The target is an FeS cluster biogenesis domain-containing protein.

Target sequence: MSVNISDFAAKQIAKILAGQPGKIALRISVEGGGCSGFSYKYDLVSENKEDDFIIKKDGAVVFIDSISLPFMEGAEIDFVDDLMGQSFQIHNPNARSSCGCGVSFSI

Starting nanobody, numbered sequentially along the chain: QVQLQESGGGLVQAGGSLRLSCAASGTVSDISSDGWYRQAPGKQREWVAGIYSSGSTKYADFVKGRFTISRDNAKNTVFLQMNSLKPEDTAVYYCNRAYYSGGEPRAPWGKGTQVTVSS

In silico complex, binder last:
């Protein structure tokens, strides 16, 4: 819909939350300061904000704040476990550029 | 800073049309996108349509060709033409402008305009 979570990412988020008593969701935010204008921030949180967009899938709970949501429309949250390590990756089909760090973009 | 005001909502019969307007005040140079969202009672706000700085447009699957987003840059106004309206389209419609200012993402929302589609 507005923001999607892949099956693999949902499984990983659920696993992370199960290992962190008192944390109820993964918050994903956009913030400034990336080389392309803004980047993603990931936080485990114990409460939601009033205007949060909430995604629940297969035991995963993700919060996206009202400022971040418009920047993430149509994005898919994925999780990659390869030889370089484990990380969340966000596939934003509207990204116009990215920086060499791999976590910043502008749309 | 940007302030948004929606207008054009109202009561319409199923199958009818409405044209929503989103007048933006304030000038910013780094607009990423403008969008329309809607929120029905008891539901989360859901994305309807977006228009990006490139001019490209995208729509939620439920739109199915019935709505058209457009932008008049000279008037600093974004529109949503809604045709073939269904009772399921009843909601408060909000516009949003996503932009980058002073190193920070900004995403002001309008106050919303009520659209009611009677069966």
């Amino acid at each position: 819909m507005s923001v999607n979570i892949s099956d693999f990412a949902a499984k990983q988020i659920a696993k992370i939350l199960a290992g962190q008593p008192g944390k109820i969701a993964l918050r994903i935010s956009v913030e400034g300061g990336g080389c392309s204008g803004f980047s993603y921030k990931y936080d485990l949180v114990s409460e939601n904000k009033e205007d949060d967009f909430i995604i629940k899938k297969d035991g995963a709970v993700v919060f996206i704040d009202s400022i971040s949501l418009p920047f993430m429309e149509g994005a898919e949250i994925d999780f990659v476990d390869d030889l370089m390590g484990q990380s969340f990756q966000i596939h934003n089909p509207n990204a116009r550029s990215s920086c060499g760090c791999g976590v910043s973009f502008s749309i | 800073q940007v302030q948004l005001q929606e207008s054009g909502g109202g009561l319409v019969q199923a199958g009818g049309s409405l044209r929503l307007s989103c007048a933006a005040s304030g000038t910013v140079s780094d607009i990423s996108s403008d969008g329309w969202y809607r929120q029905a009672p008891g539901k989360q706000r859901e994305w309807v349509a977006g228009i990006y700085s490139s001019g490209s447009t995208k729509y939620a699957d439920f739109v199915k060709g019935r709505f058209t987003i457009s932008r008049d840059n000279a008037k600093n106004t974004v529109f949503l033409q809604m045709n073939s309206l269904k009772p399921e389209d009843t909601a408060v419609y909000y516009c949003n402008r996503a932009y980058y200012s002073g190193g920070e993402p900004r995403a002001p929302w309008g106050k919303g305009t009520q659209v009611t589609v009677s069966s």

All structures and binding effects described here came from computer modelling, and none was measured.

## Mutant 1: S32I, N96R, R106D

Introducing S32I, N96R and R106D lowered the nanobody's predicted affinity, and no reliable pose emerged. Its Ser32 and Arg106 had only grazed the target, while Asn96 in CDR3 had packed against the target's Pro70. A long, charged arginine may have fitted poorly there, though any of the edits could have been responsible.

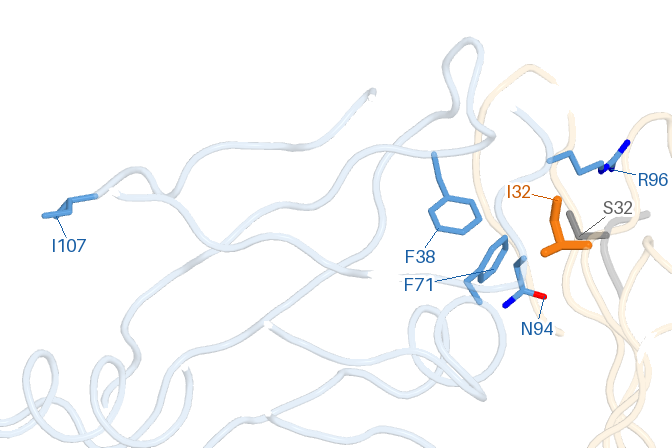
S32I near target Phe71 and Ile107, with the old side chain in gray, the new one in orange and target residues in blue. Throughout, dashed lines are the polar contacts of just the one model drawn; the text goes by what most predictions agree on, which may be fewer bonds.

## Mutant 2: K58L, A98F, A107E

The computed effect of K58L, A98F and A107E on binding was strongly negative, with no convincing pose. In CDR3, Ala98 had rested on the target's Phe71, and Ala107 on its Ile67 and Pro70. These greasy surfaces may have had little room for a ring or tolerance for a charge.

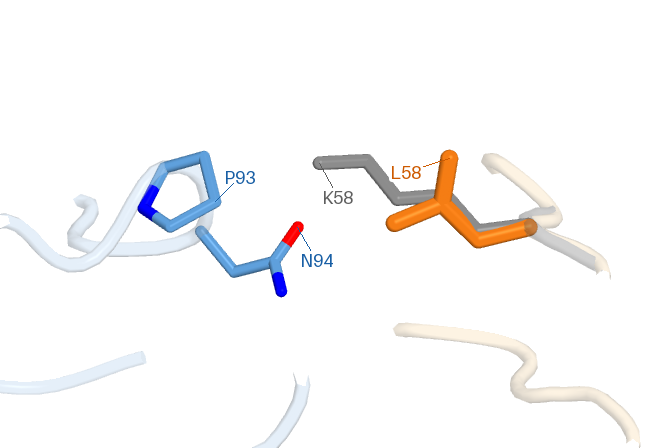
K58L, laid onto the earlier pose, near target Pro93 and Asn94.

## Mutant 3: S32A, K58R, R106Y

With S32A, K58R and R106Y, the binder was predicted to bind more strongly, and this mutant became the working design. In CDR2, Lys58 had only brushed the target's Pro93. Arginine, with its broader hydrogen-bonding tip, packed on that proline and bonded to the backbone of Glu73.

The binder's Ala32 settled against the target's Ile107, and its Pro105 picked up Phe38. Tyr106 made as little contact as the arginine before it. The gain could not be assigned to one edit.

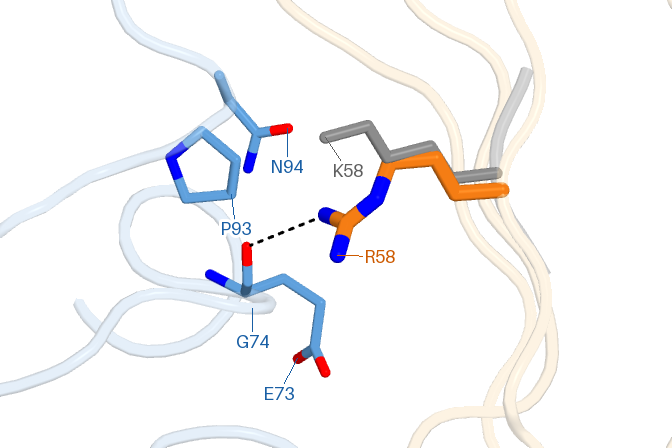
K58R near target Glu73, Gly74, Pro93 and Asn94.

## Mutant 4: Y106D

Engineered into the working design, Y106D greatly loosened predicted binding and left no dependable pose. The CDR3 tyrosine had only skimmed the target's Phe71, so its contacts did not explain the loss.

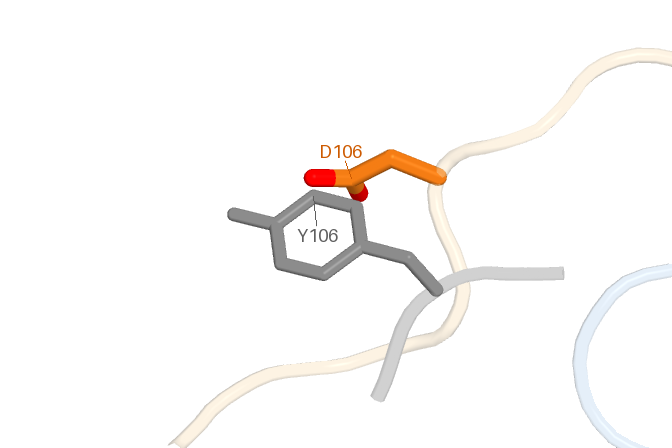
Y106D, laid onto the earlier pose, with no target residue close enough to be drawn.

## Mutant 5: A32T, Y100E, Y106G

Introducing A32T, Y100E and Y106G sharply lowered predicted affinity, and the complex could not be placed reliably. The binder's Tyr100 had packed on the target's Phe38, a contact that glutamate would be poorly suited to replace. Glycine may also have made CDR3 floppier.

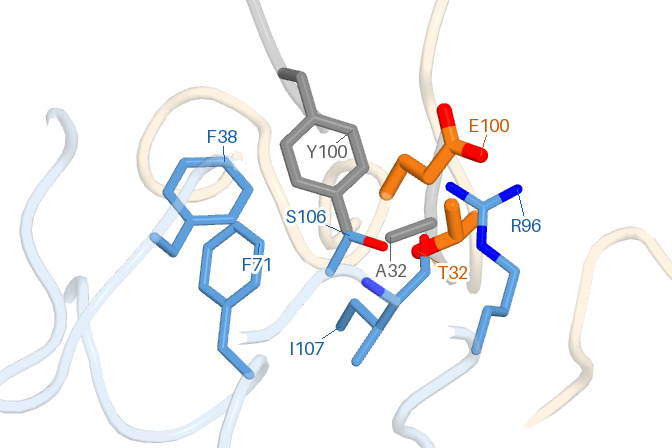
Y100E and A32T, laid onto the earlier pose, near target Phe38, Phe71 and Ile107.

## Mutant 6: A32I, R58K, Y100R

Against the working design, A32I, R58K and Y100R were computed to be very unfavorable for binding. No trustworthy pose was found. The edits removed the arginine that had bonded to the target's Glu73 backbone and swapped the ring on its Phe38 for a positive charge. Either could have mattered, as could the branched isoleucine.

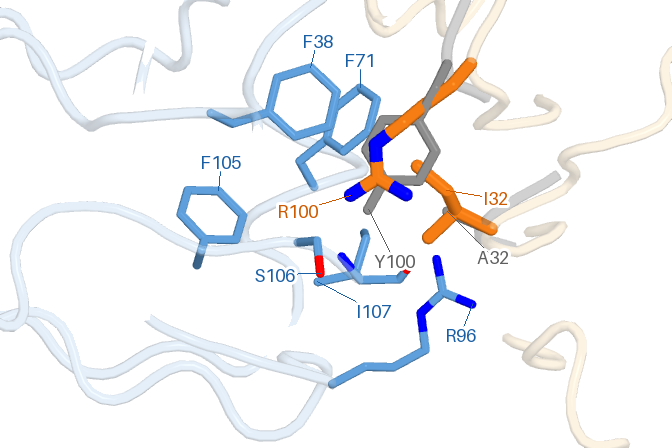
Y100R and A32I, laid onto the earlier pose, near target Phe38, Phe71 and Arg96.

## Mutant 7: A32L, R58K, Y100R

Edited by A32L, R58K and Y100R, the binder was expected to bind far less strongly, again without a clear pose. Leucine did no better than isoleucine in place of Ala32, which had touched the target's Ile107. The two shared edits could have masked any difference.

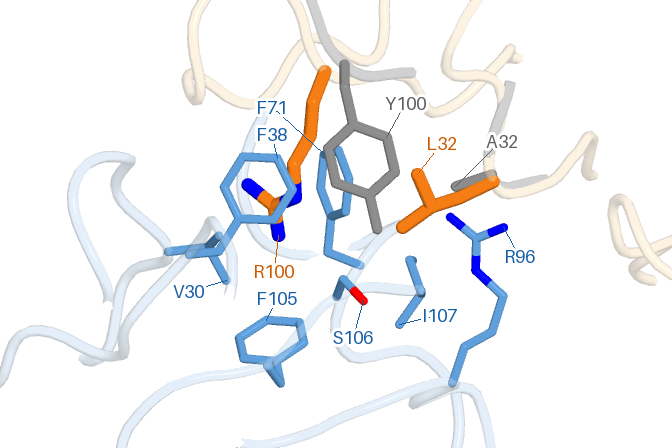
Y100R and A32L, laid onto the earlier pose, near target Phe38, Phe71 and Ile107.

## Mutant 8: Y100F

On its own, Y100F loosened predicted binding. Without the hydroxyl, the ring still packed on the target's Phe38 and also met Phe71. The binder's Ala32 reached Phe71 too, and its Tyr52 gained a hydrogen bond to Glu73, while its Pro105 lost Phe38. These shifts offered no clear reason for the decline.

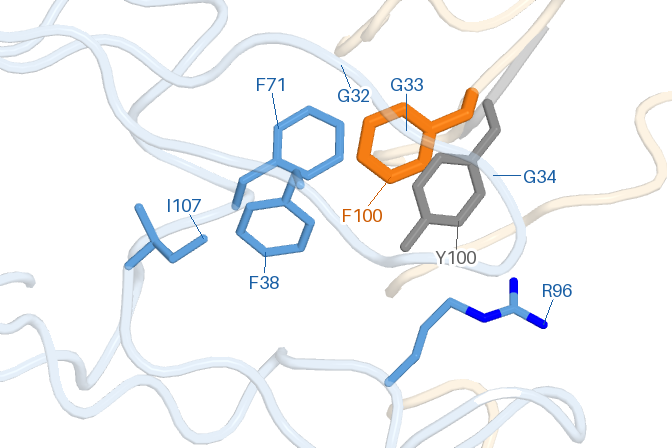
Y100F near target Phe38, Phe71 and Arg96.

## Mutant 9: A32F, Y100F, Y106S

Introducing A32F, Y100F and Y106S cut predicted affinity steeply and gave no credible pose. Y100F alone had done less harm, which implicated the other edits: a ring replacing the alanine on the target's Ile107, or a serine replacing the peripheral Tyr106.

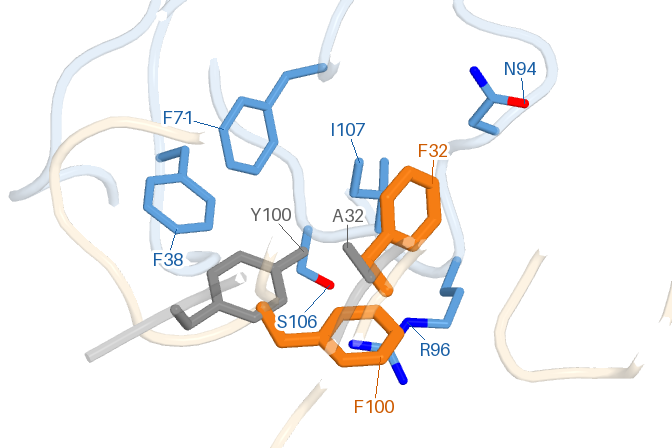
Y100F and A32F, laid onto the earlier pose, near target Phe38, Phe71 and Ile107.

## Mutant 10: Y100V

The computed outcome of Y100V was negative for binding. Valine packed on the target's Phe71, as did the binder's Ala32, but neither position 100 nor Pro105 held on to Phe38. A short, branched side chain probably could not cover the surface that the ring had.

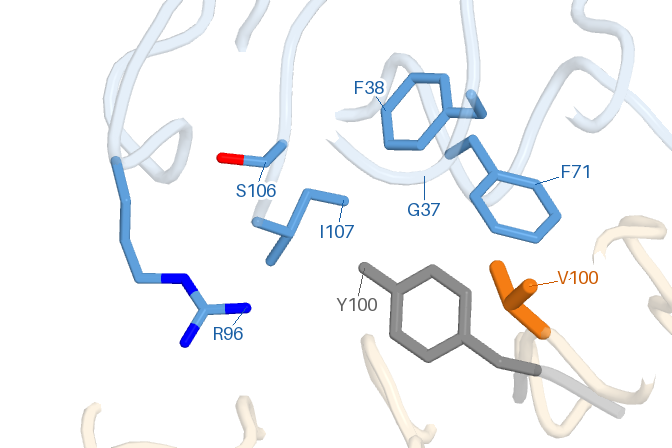
Y100V near target Gly37, Phe38 and Phe71.

## Mutant 11: A32Y

With A32Y, the binder was predicted to hold the target more tightly, and this became the working design. The CDR1 alanine had packed only on the target's Ile107. Tyrosine packed on Phe71 and Asn94 and made hydrogen bonds to Asn92 and the Phe71 backbone. The binder's Tyr100 also gained Phe71, though its Pro105 lost Phe38.

A ring with a polar tip seemed well matched to this spot, where an aromatic target residue lay beside a polar loop.

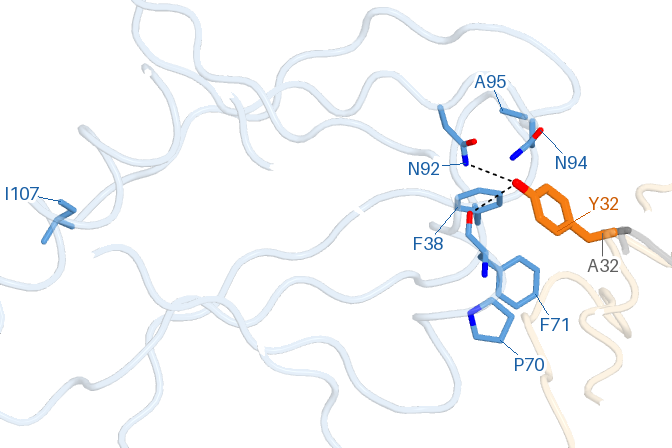
A32Y near target Phe71, Asn92, Asn94 and Ile107.

## Mutant 12: Y106L

Placed in the new working design, Y106L greatly weakened predicted binding, leaving no reliable pose. The tyrosine had still made only glancing contact with the target's Phe71. An indirect effect on the shape of CDR3 was possible, but the contacts gave no explanation.

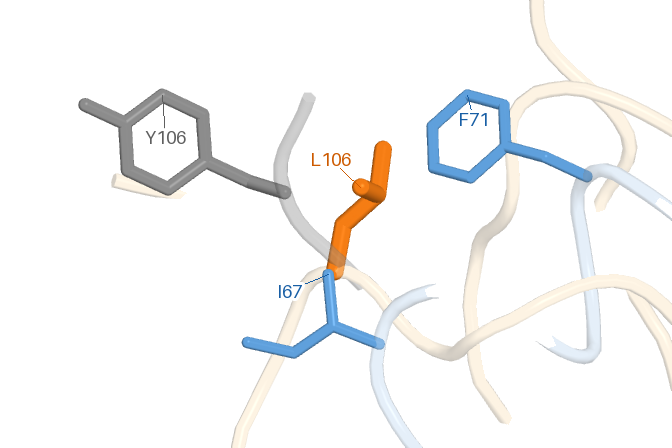
Y106L, laid onto the earlier pose, near target Ile67 and Phe71.

## Mutant 13: S33N, Y100F, Y106E

Introducing S33N, Y100F and Y106E raised predicted affinity, and all three were carried into the working design. In CDR1, Ser33 had just grazed the target's Pro70, whereas the longer asparagine hydrogen-bonded to its backbone. The binder's Phe100 kept Gly37, Phe38 and Phe71 but dropped Arg96, and its Glu106 stayed at the fringe.

The binder's Tyr32 lost its earlier hydrogen bonds and its packing on Asn94, now bonding to that residue's backbone and lying against Phe38 and Phe71. Asn33 was a plausible source of the gain, especially as Y100F alone had hurt an earlier design, but it was never tested separately.

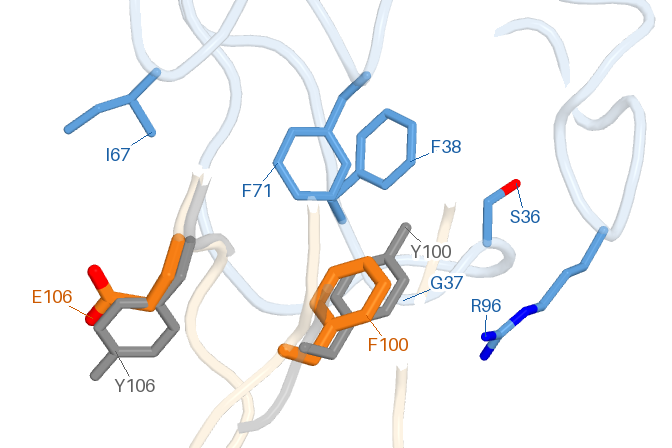
Y100F and Y106E near target Gly37, Phe38, Ile67 and Phe71.

## Mutant 14: D30F, R58E, F100W

Computed binding was far poorer with D30F, R58E and F100W, and no firm pose emerged. The binder's Asp30 had formed a salt bridge with the target's Arg96, which phenylalanine could not keep. Arg58 by now only brushed the target, but reversing its charge near Glu73 may have caused repulsion. Tryptophan may also have crowded the target's Phe38 and Phe71.

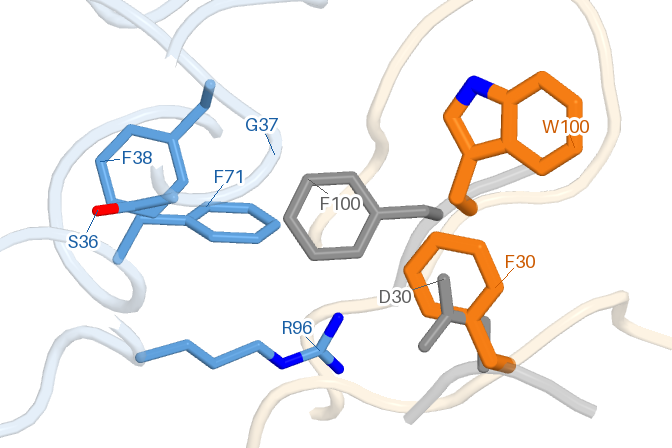
F100W and D30F, laid onto the earlier pose, near target Phe38, Phe71 and Arg96.

## Mutant 15: Y32N

Edited by Y32N alone, the binder was expected to bind much less strongly. Asparagine still packed on the target's Phe71 but lost tyrosine's contact with Phe38 and its bond to the Asn94 backbone. The binder's Phe100 also lost Gly37, while its Pro105 gained Ile67. Polarity without the ring's reach was apparently not enough.

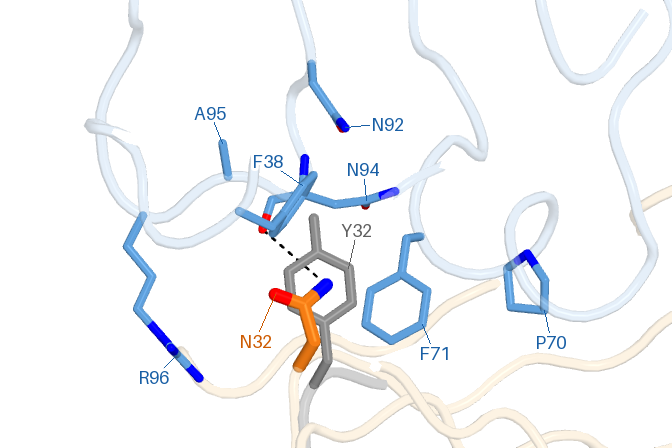
Y32N near target Phe38, Phe71 and Asn94.

## Mutant 16: S29F, P105L, E106A

Together, S29F, P105L and E106A severely loosened predicted binding, with no convincing pose. The binder's Ser29 and Glu106 had made little or no contact, but its Pro105 had packed on the target's Val30, Glu31 and Phe71. Leucine kept the greasiness but lacked proline's rigid ring, which may have helped shape CDR3.

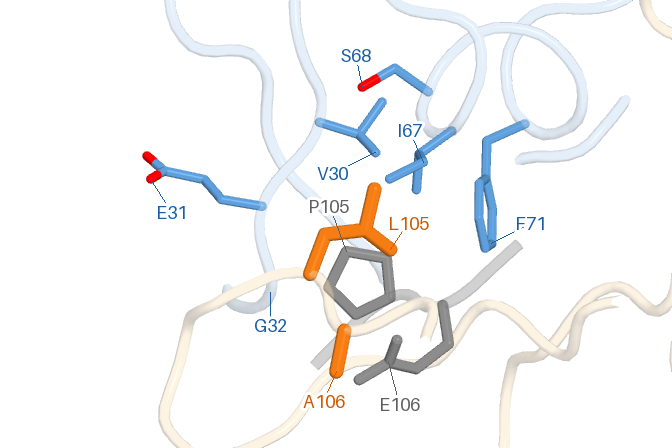
P105L and E106A near target Val30, Glu31, Ile67 and Phe71.

## Mutant 17: D30N, P105R, A107V

Introducing D30N, P105R and A107V greatly reduced predicted affinity, and the pose became uncertain. Each edit disturbed an existing contact. Asparagine removed the charge paired with the target's Arg96, arginine replaced the proline on its Val30 and Phe71, and valine added bulk against its Ile67 and Pro70. Their effects could not be separated.

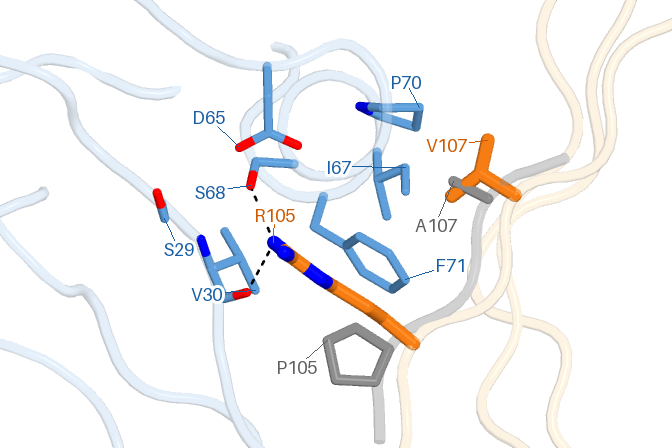
P105R and A107V near target Val30, Ile67, Pro70 and Phe71.

## Mutant 18: Y32R, R58E, E106D

The computed result of Y32R, R58E and E106D was strongly negative for binding, without a dependable pose. Arginine was probably a poor substitute for the tyrosine on the target's Phe38 and Phe71. The other edits hit lightly contacting positions, though both Glu58 and Asp106 had appeared in earlier poorly ranked mutants.

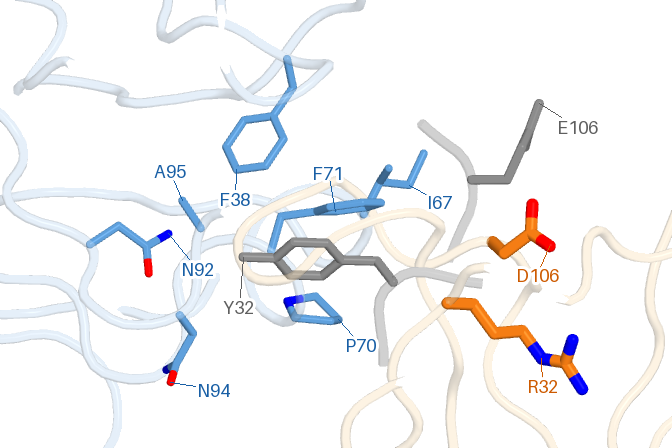
Y32R and E106D, laid onto the earlier pose, near target Phe38, Ile67, Phe71 and Asn94.

## Mutant 19: I31R, F100L, A107E

With I31R, F100L and A107E, the binder was predicted to bind far more weakly, and no reliable pose was found. Ile31 had grazed the target's Arg96, so arginine there risked repulsion. Leucine removed the ring lying on the target's Gly37, Phe38 and Phe71, and glutamate brought a charge to its Ile67 and Pro70. Any of these could have contributed.

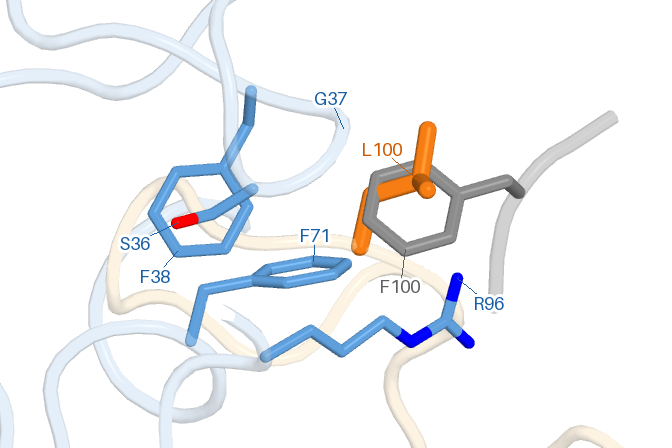
F100L, laid onto the earlier pose, near target Gly37, Phe38 and Phe71.

## What the target wants

The best design was mutant 13, which differed from the start by S32Y, S33N, K58R, Y100F and R106E. Its predicted binding was far better than the starting nanobody's, though the modelled interface was only moderately confident.

Final sequence: QVQLQESGGGLVQAGGSLRLSCAASGTVSDIYNDGWYRQAPGKQREWVAGIYSSGSTRYADFVKGRFTISRDNAKNTVFLQMNSLKPEDTAVYYCNRAYFSGGEPEAPWGKGTQVTVSS

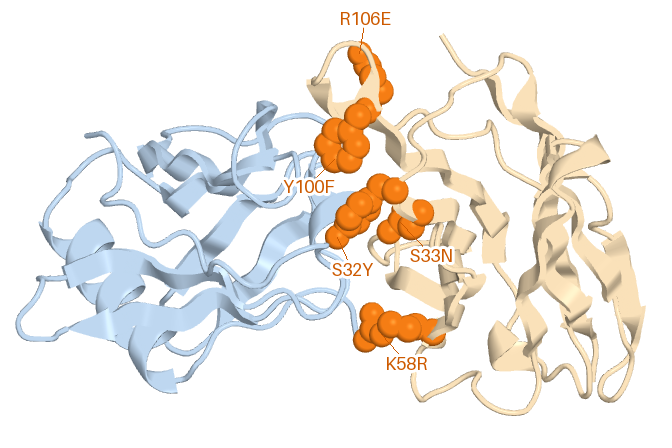
The final complex, with the target in pale blue, the binder in pale orange and side chains that differ from the start as orange spheres.

The predictions favored covering the target's Phe38, Pro70 and Phe71 with rings and compact side chains. The clearest preference was for tyrosine at binder position 32, which beat both alanine and asparagine in direct comparisons. Position 100 favored tyrosine or, in the final combination, phenylalanine. Asn96, Ala98, Pro105 and Ala107 completed the binder's packing, and every mutant that enlarged or charged them fared worse, although always alongside other edits.

Around that core, the favored design paired Asp30 with the target's Arg96, Asn33 with its Pro70 backbone and Tyr52 with its Asn94, and kept arginine at position 58. The framework residues Tyr37, Gln44, Trp47 and Trp109, never edited, met the target's Leu69, Ile54, Glu73 and Ser66, respectively, among other contacts.

The predictions argued against charges on the hydrophobic patch, against losing the rings at binder positions 32 and 100, and against assuming that a lightly contacting residue is free to change. Position 106 hardly touched the target and held arginine, tyrosine or glutamate in successive working designs, yet aspartate or leucine alone caused a large drop in predicted binding.